Mutating a minibinder against a DUF3597 domain-containing protein

Target, a DUF3597 domain-containing protein: MGIFNNILGKLGFGKKEEEATPPATAEKAAPAPTEPAAPAAAAPTPISEVDVVAKLEELAASHSEKLNWKTSIVDLMKLLGLDSSYAERKELAAELGCPANKMGDSAQMNMWLHKEVMKKLAENGGNIPAELLD

Starting binder, 63 residues: SNFEFLSKEMIEKFIERQHELYVKFYPKVDRKTLYEIVKREILEDIEEDEEFRLEVLKKFENQ

The target site is largely helical, with loops contributing Glu65, Asn68, Thr71, Ser72 and Asp105. The binder's first helix lies against target Ala107 and Met111, its second meets Val74, Asp75, Lys78 and Arg89, and its third faces Tyr86 and Lys90. All structures and binding effects described here come from computational prediction, not laboratory measurement.

1. Problem: Is V29D/D45Y an improvement over the starting binder? Solution: No, it is a predicted step backward. Binder Asp29 hydrogen-bonds to target Thr71, which valine only grazed. Tyr45 reaches target Ser84 and Ser85 but gives up the aspartate's packing on Tyr86 and salt bridge with Arg89. Losing that charge pair may outweigh the gains, though neither mutation is tried alone.

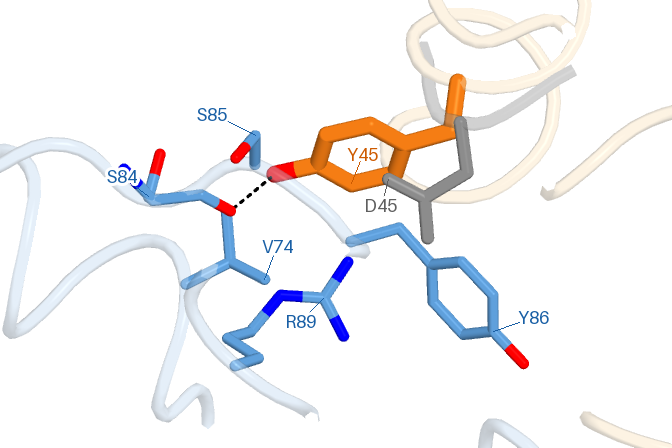
D45Y near target Ser84, Ser85, Tyr86 and Arg89, with the old side chain gray, the new one orange and target residues blue. Only one of the repeated predictions is pictured each time, with dashes for its possible hydrogen bonds; a bond that most other predictions lack is treated as absent in the text.

2. Problem: Does F52R improve binding? Solution: No, predicted binding gets worse. Phe52, in the binder's third helix, packs against target Tyr86 and Ser106. Arginine keeps the tyrosine contact and hydrogen-bonds to the serine, but a long, charged side chain probably suits this packing position less well than a hydrophobic one.

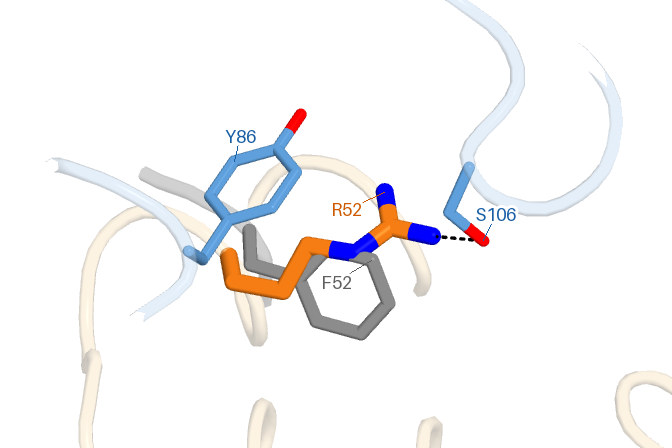
F52R beside target Tyr86 and Ser106.

3. Problem: Categorise F52L/E55R by its effect on affinity. Solution: It is predicted to be affinity-reducing. Binder Leu52 retains target Tyr86 but leaves Ser106. Arg55 still hydrogen-bonds to Tyr86 and reaches the target's Met103 backbone, while forfeiting the glutamate's salt bridge with Lys90. The charge reversal is a plausible cause, but it is not isolated.

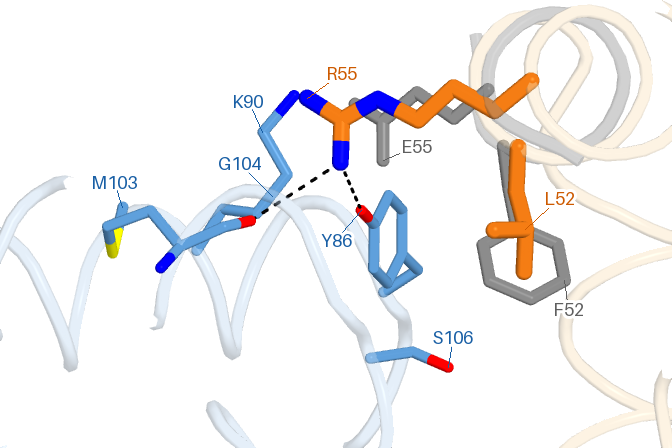
E55R and F52L near target Tyr86, Lys90, Met103 and Ser106.

4. Problem: How does Y22R/E51G change binding? Solution: It erodes predicted binding. In the binder's first helix, Tyr22 covers target Ala107 and Met111. Arginine keeps Met111 and hydrogen-bonds to the Thr71 backbone, but lets go of Ala107. Gly51 loses the salt bridge with target Lys90 and may also loosen the binder's third helix.

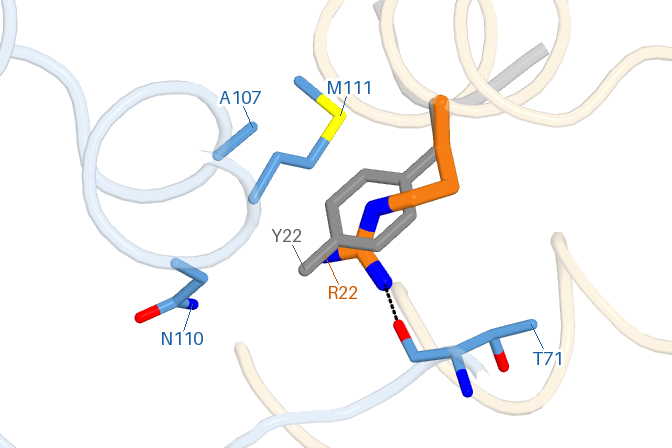
Y22R with target Thr71, Ala107 and Met111.

5. Problem: Imagine the running best with L21V/F52I. How would its affinity compare? Solution: Predicted affinity is roughly unchanged. Binder Val21 packs on target Ala107 as leucine did, and Ile52 holds Tyr86 without Ser106. Nearby, binder Glu55 turns from target Tyr86 and Lys90 toward the Ser106 backbone. Smaller hydrophobic side chains appear acceptable here, at least together.

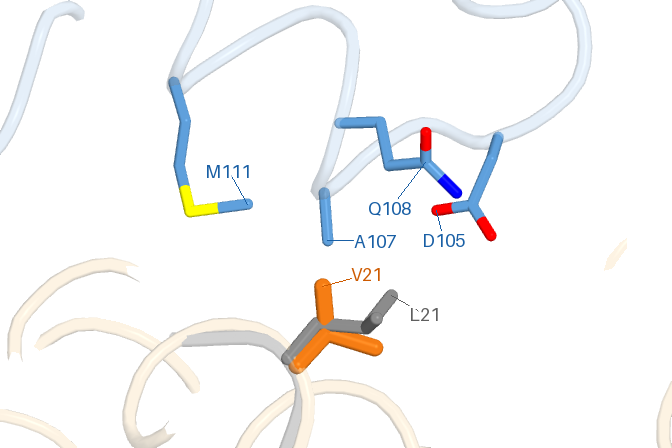
L21V near target Ala107 and Met111.

6. Problem: Is L34V/E41R an improvement over the running best? Solution: No, the prediction is a step backward. Binder Val34 loses leucine's faint contact with target Thr71. Arg41, in the second helix, still packs on target Val74 but drops the glutamate's hydrogen bonds to Ser72 and Asn110. It also puts positive charge near target Arg89, so repulsion may contribute.

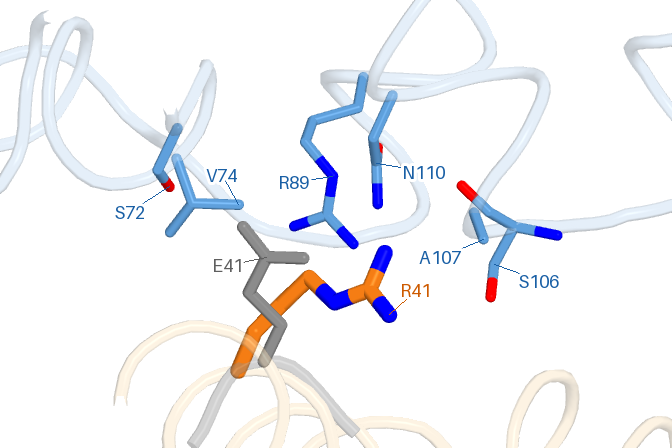
E41R among target Ser72, Val74, Arg89 and Asn110.

7. Problem: Does L34F/D49S improve binding? Solution: No, it makes modelled binding worse. Phe34 settles against target Thr71, but binder Tyr26 and Ile37 lose their contact there, suggesting that the ring crowds them out. In a binder loop, Ser49 only brushes target Tyr86, where aspartate packed. Either change could be responsible.

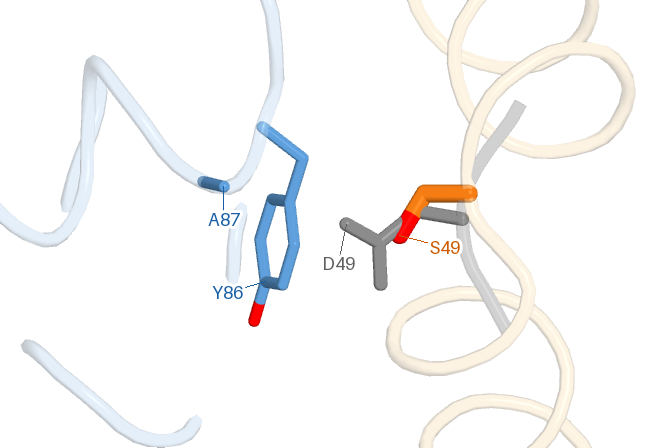
D49S beside target Tyr86 and Ala87.

8. Problem: Categorise Q18N by its effect on affinity. Solution: It is affinity-neutral in the prediction. The shorter amide in the binder's first helix keeps target Ala107 but loses glutamine's hydrogen bonds to Asp105 and Ser106. Binder Arg17 forms a salt bridge with Asp105, which may compensate.

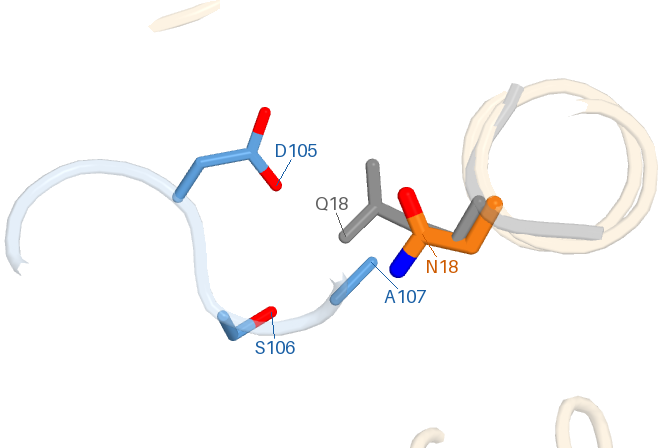
Q18N near target Asp105, Ser106 and Ala107.

9. Problem: How does F5Y change binding? Solution: It boosts predicted binding, and the variant becomes the running best. Position 5 lies in a loop near the binder's N-terminus, where neither phenylalanine nor tyrosine makes lasting contact with the target. The contacts do not explain this gain.

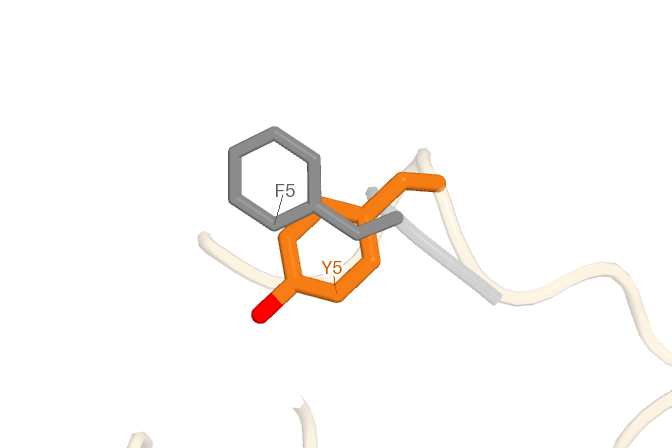
F5Y, with no target residue close enough to be drawn.

10. Problem: If the running best carried E48D/K59R, how would its affinity compare? Solution: Computed affinity is comparable, so neither mutation is kept. Binder Asp48 loses a marginal contact with target Ser85. Arg59 forms a salt bridge with target Asp105, which lysine only skims in the running best, but binder Glu55 leaves target Tyr86. These changes may cancel.

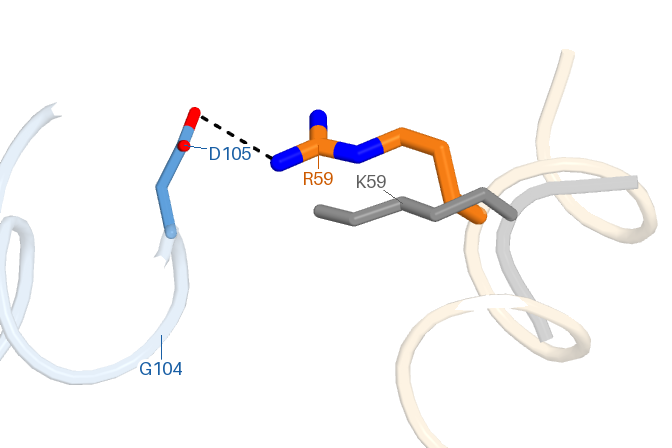
K59R beside target Gly104 and Asp105.

11. Problem: Is I37T/E41N an improvement over the running best? Solution: Yes, it is a predicted improvement, and both mutations are carried forward. In the binder's second helix, Thr37 adds a hydrogen bond to target Asn68 and leaves Thr71, where binder Val29 and Leu34 now pack. Asn41 keeps target Ser72 and Val74, and exchanges a hydrogen bond with Asn110 for one with Asp75. A neutral amide can donate a hydrogen bond to that acid, whereas glutamate would repel it. Small polar groups seem to fit here, although the credit cannot be divided.

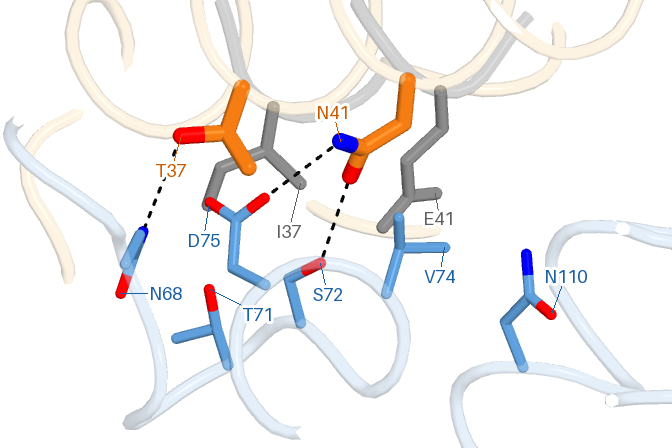
E41N and I37T with target Asn68, Thr71, Ser72, Val74 and Asp75.

12. Problem: Does Y26F/N41R improve binding? Solution: No, predicted binding is far worse. Binder Phe26 keeps target Thr71 and Met111 but loses Lys115. Arg41 abandons the hydrogen bonds to target Ser72 and Asp75 and again approaches Arg89. The echo of trial 6 points toward the arginine, though it has a companion mutation both times.

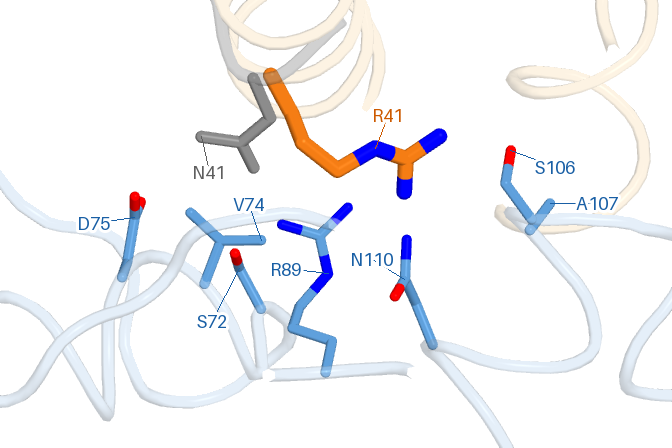
N41R among target Ser72, Val74, Asp75 and Arg89.

13. Problem: Categorise F25Y by its effect on affinity. Solution: It is predicted to be affinity-neutral. Either ring, projecting from the binder's first helix, packs against target Met111 and Lys115. The added hydroxyl finds no steady target partner and apparently offers little.

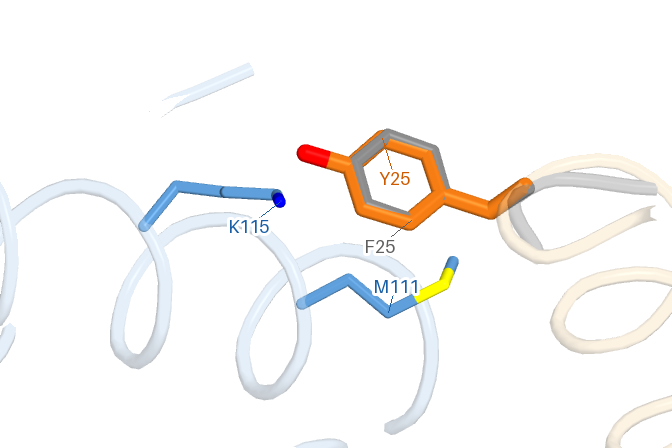
F25Y against target Met111 and Lys115.

14. Problem: How does V29E/L34F change binding? Solution: It sharply erodes predicted binding. Binder Glu29 and Phe34 both pack on target Thr71, just as valine and leucine do, so the contacts leave the drop unexplained. Added charge or bulk may fit poorly here, consistent with the losses involving Asp29 and Phe34 in trials 1 and 7.

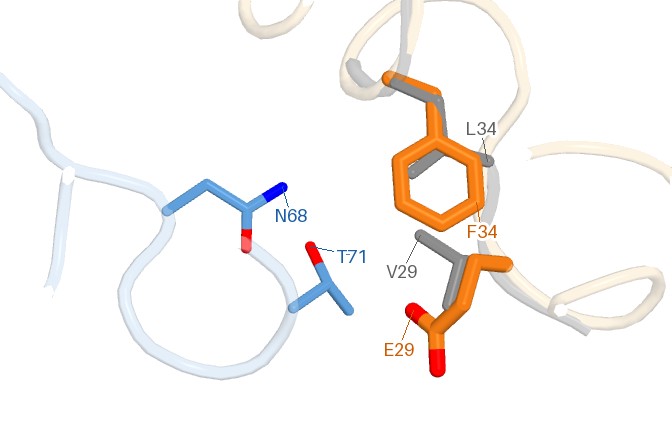
L34F and V29E near target Asn68 and Thr71.

15. Problem: Imagine the running best with F25A/V29N. How would its affinity compare? Solution: It is expected to be about the same. Binder Ala25 keeps target Met111 but no longer reaches Lys115, and Asn29 makes only glancing contact with target Thr71. Neither the ring at 25 nor close packing at 29 seems essential.

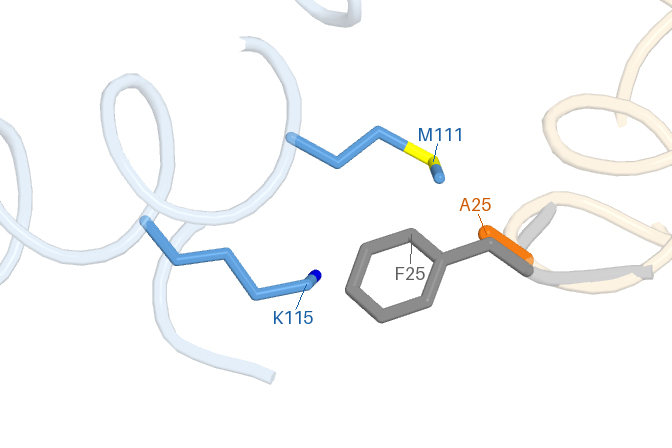
F25A near target Met111 and Lys115.

16. Problem: Is Y22R/E51L an improvement over the running best? Solution: No, it is a modelled step backward. Binder Arg22 keeps target Met111 but loses Ala107, as does neighbouring Leu21. Leu51 cannot replace glutamate's salt bridge with target Lys90 and hardly meets Tyr86. As in trial 4, the aromatic ring and the acid disappear together, so either could matter.

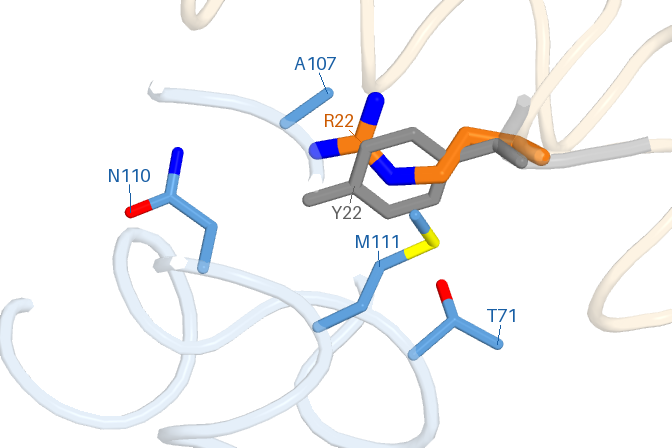
Y22R near target Ala107 and Met111.

17. Problem: Does I42V/F52V improve binding? Solution: Yes, predicted binding improves, and this becomes the running best. Binder position 42 has no lasting target contact before or after. Val52 keeps target Tyr86 and releases Ser106, while binder Glu51 gains packing on Tyr86 and Arg17 pairs with target Asp105. Smaller side chains may let the helices settle better. However, Ile52 has similar contacts in trial 5 without a gain, so Val52 cannot be credited alone.

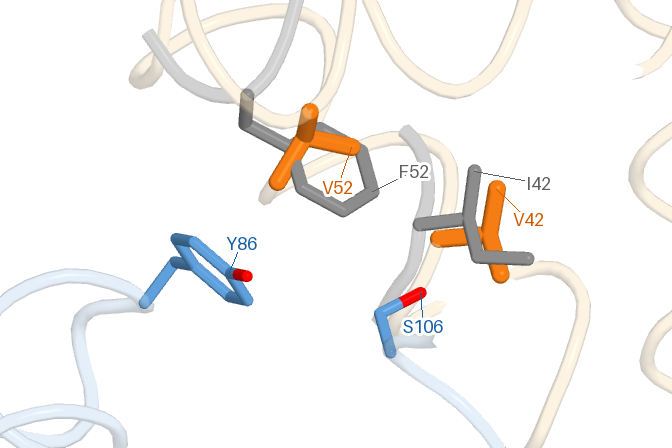
F52V and I42V with target Tyr86 and Ser106.

18. Problem: Categorise F25W/R40H by its effect on affinity. Solution: It is affinity-reducing in the prediction. Binder Trp25 preserves the packing on target Met111 and Lys115. His40, shorter than arginine and mostly uncharged, loses the salt bridges with target Glu65 and Asp75. Since position 25 tolerates other changes, this loss is the likelier cause.

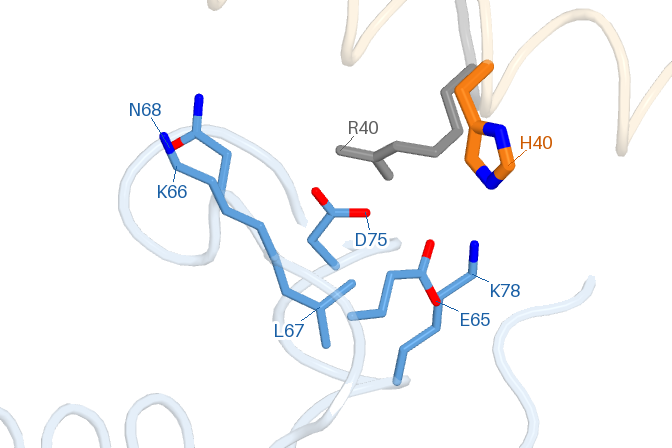
R40H near target Glu65, Asp75 and Lys78.

19. Problem: How does E51D change binding? Solution: It leaves predicted binding about as it is, and glutamate stays. Binder Asp51 still packs on target Tyr86 and forms the salt bridge with Lys90, suggesting that either acid is long enough.

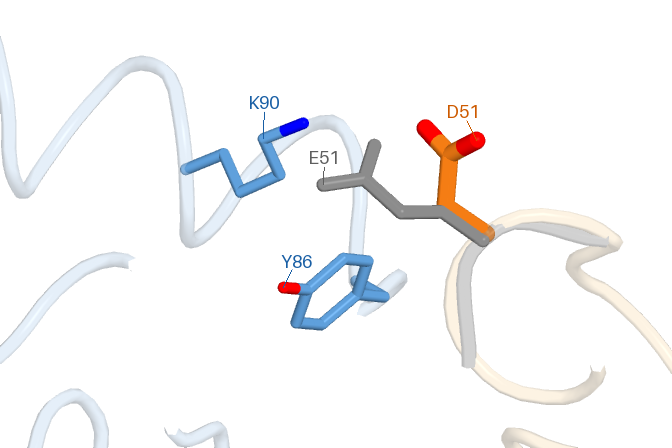
E51D beside target Tyr86 and Lys90.

The overall best design comes from trial 17 and carries F5Y/I37T/E41N/I42V/F52V. It is predicted to bind far better than the starting design, with a confidently modelled interface.

Final binder: SNFEYLSKEMIEKFIERQHELYVKFYPKVDRKTLYETVKRNVLEDIEEDEEVRLEVLKKFENQ

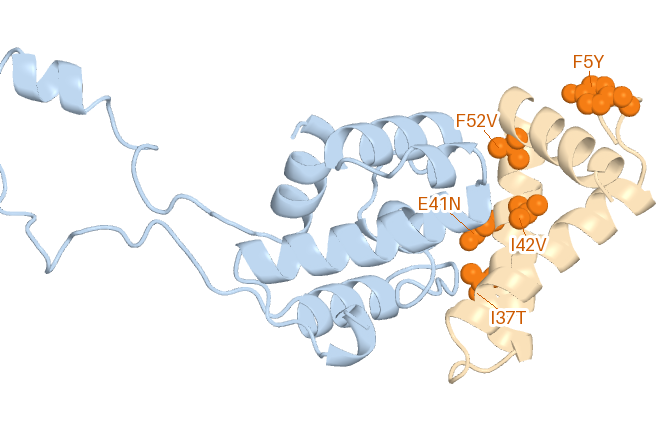
The final complex, with the target pale blue, the binder pale orange and side chains that differ from the start shown as orange spheres.

What does this target want from a binder? The predictions favor small, neutral, polar residues at binder positions 37 and 41, hydrogen-bonding to target Asn68, Ser72 and Asp75. Around them, they favor complementary charges: binder Arg40 with target Glu65 and Asp75, Asp45 with Arg89, and an acid at 51 with Lys90. The best design also pairs binder Glu44 with target Lys78, and Arg17 and Lys59 with Asp105.

For packing, the predictions favor keeping binder Tyr22 over target Ala107 and Met111, Leu34 against Thr71, and a hydrophobic side chain at 52 against Tyr86, where valine suffices. Position 25 is forgiving, and Tyr5 helps without a direct contact. Arginine at 52 is best avoided. So, on the less certain evidence of paired mutations, are arginine at 22, 41 or 55, an acid at 29 and phenylalanine at 34.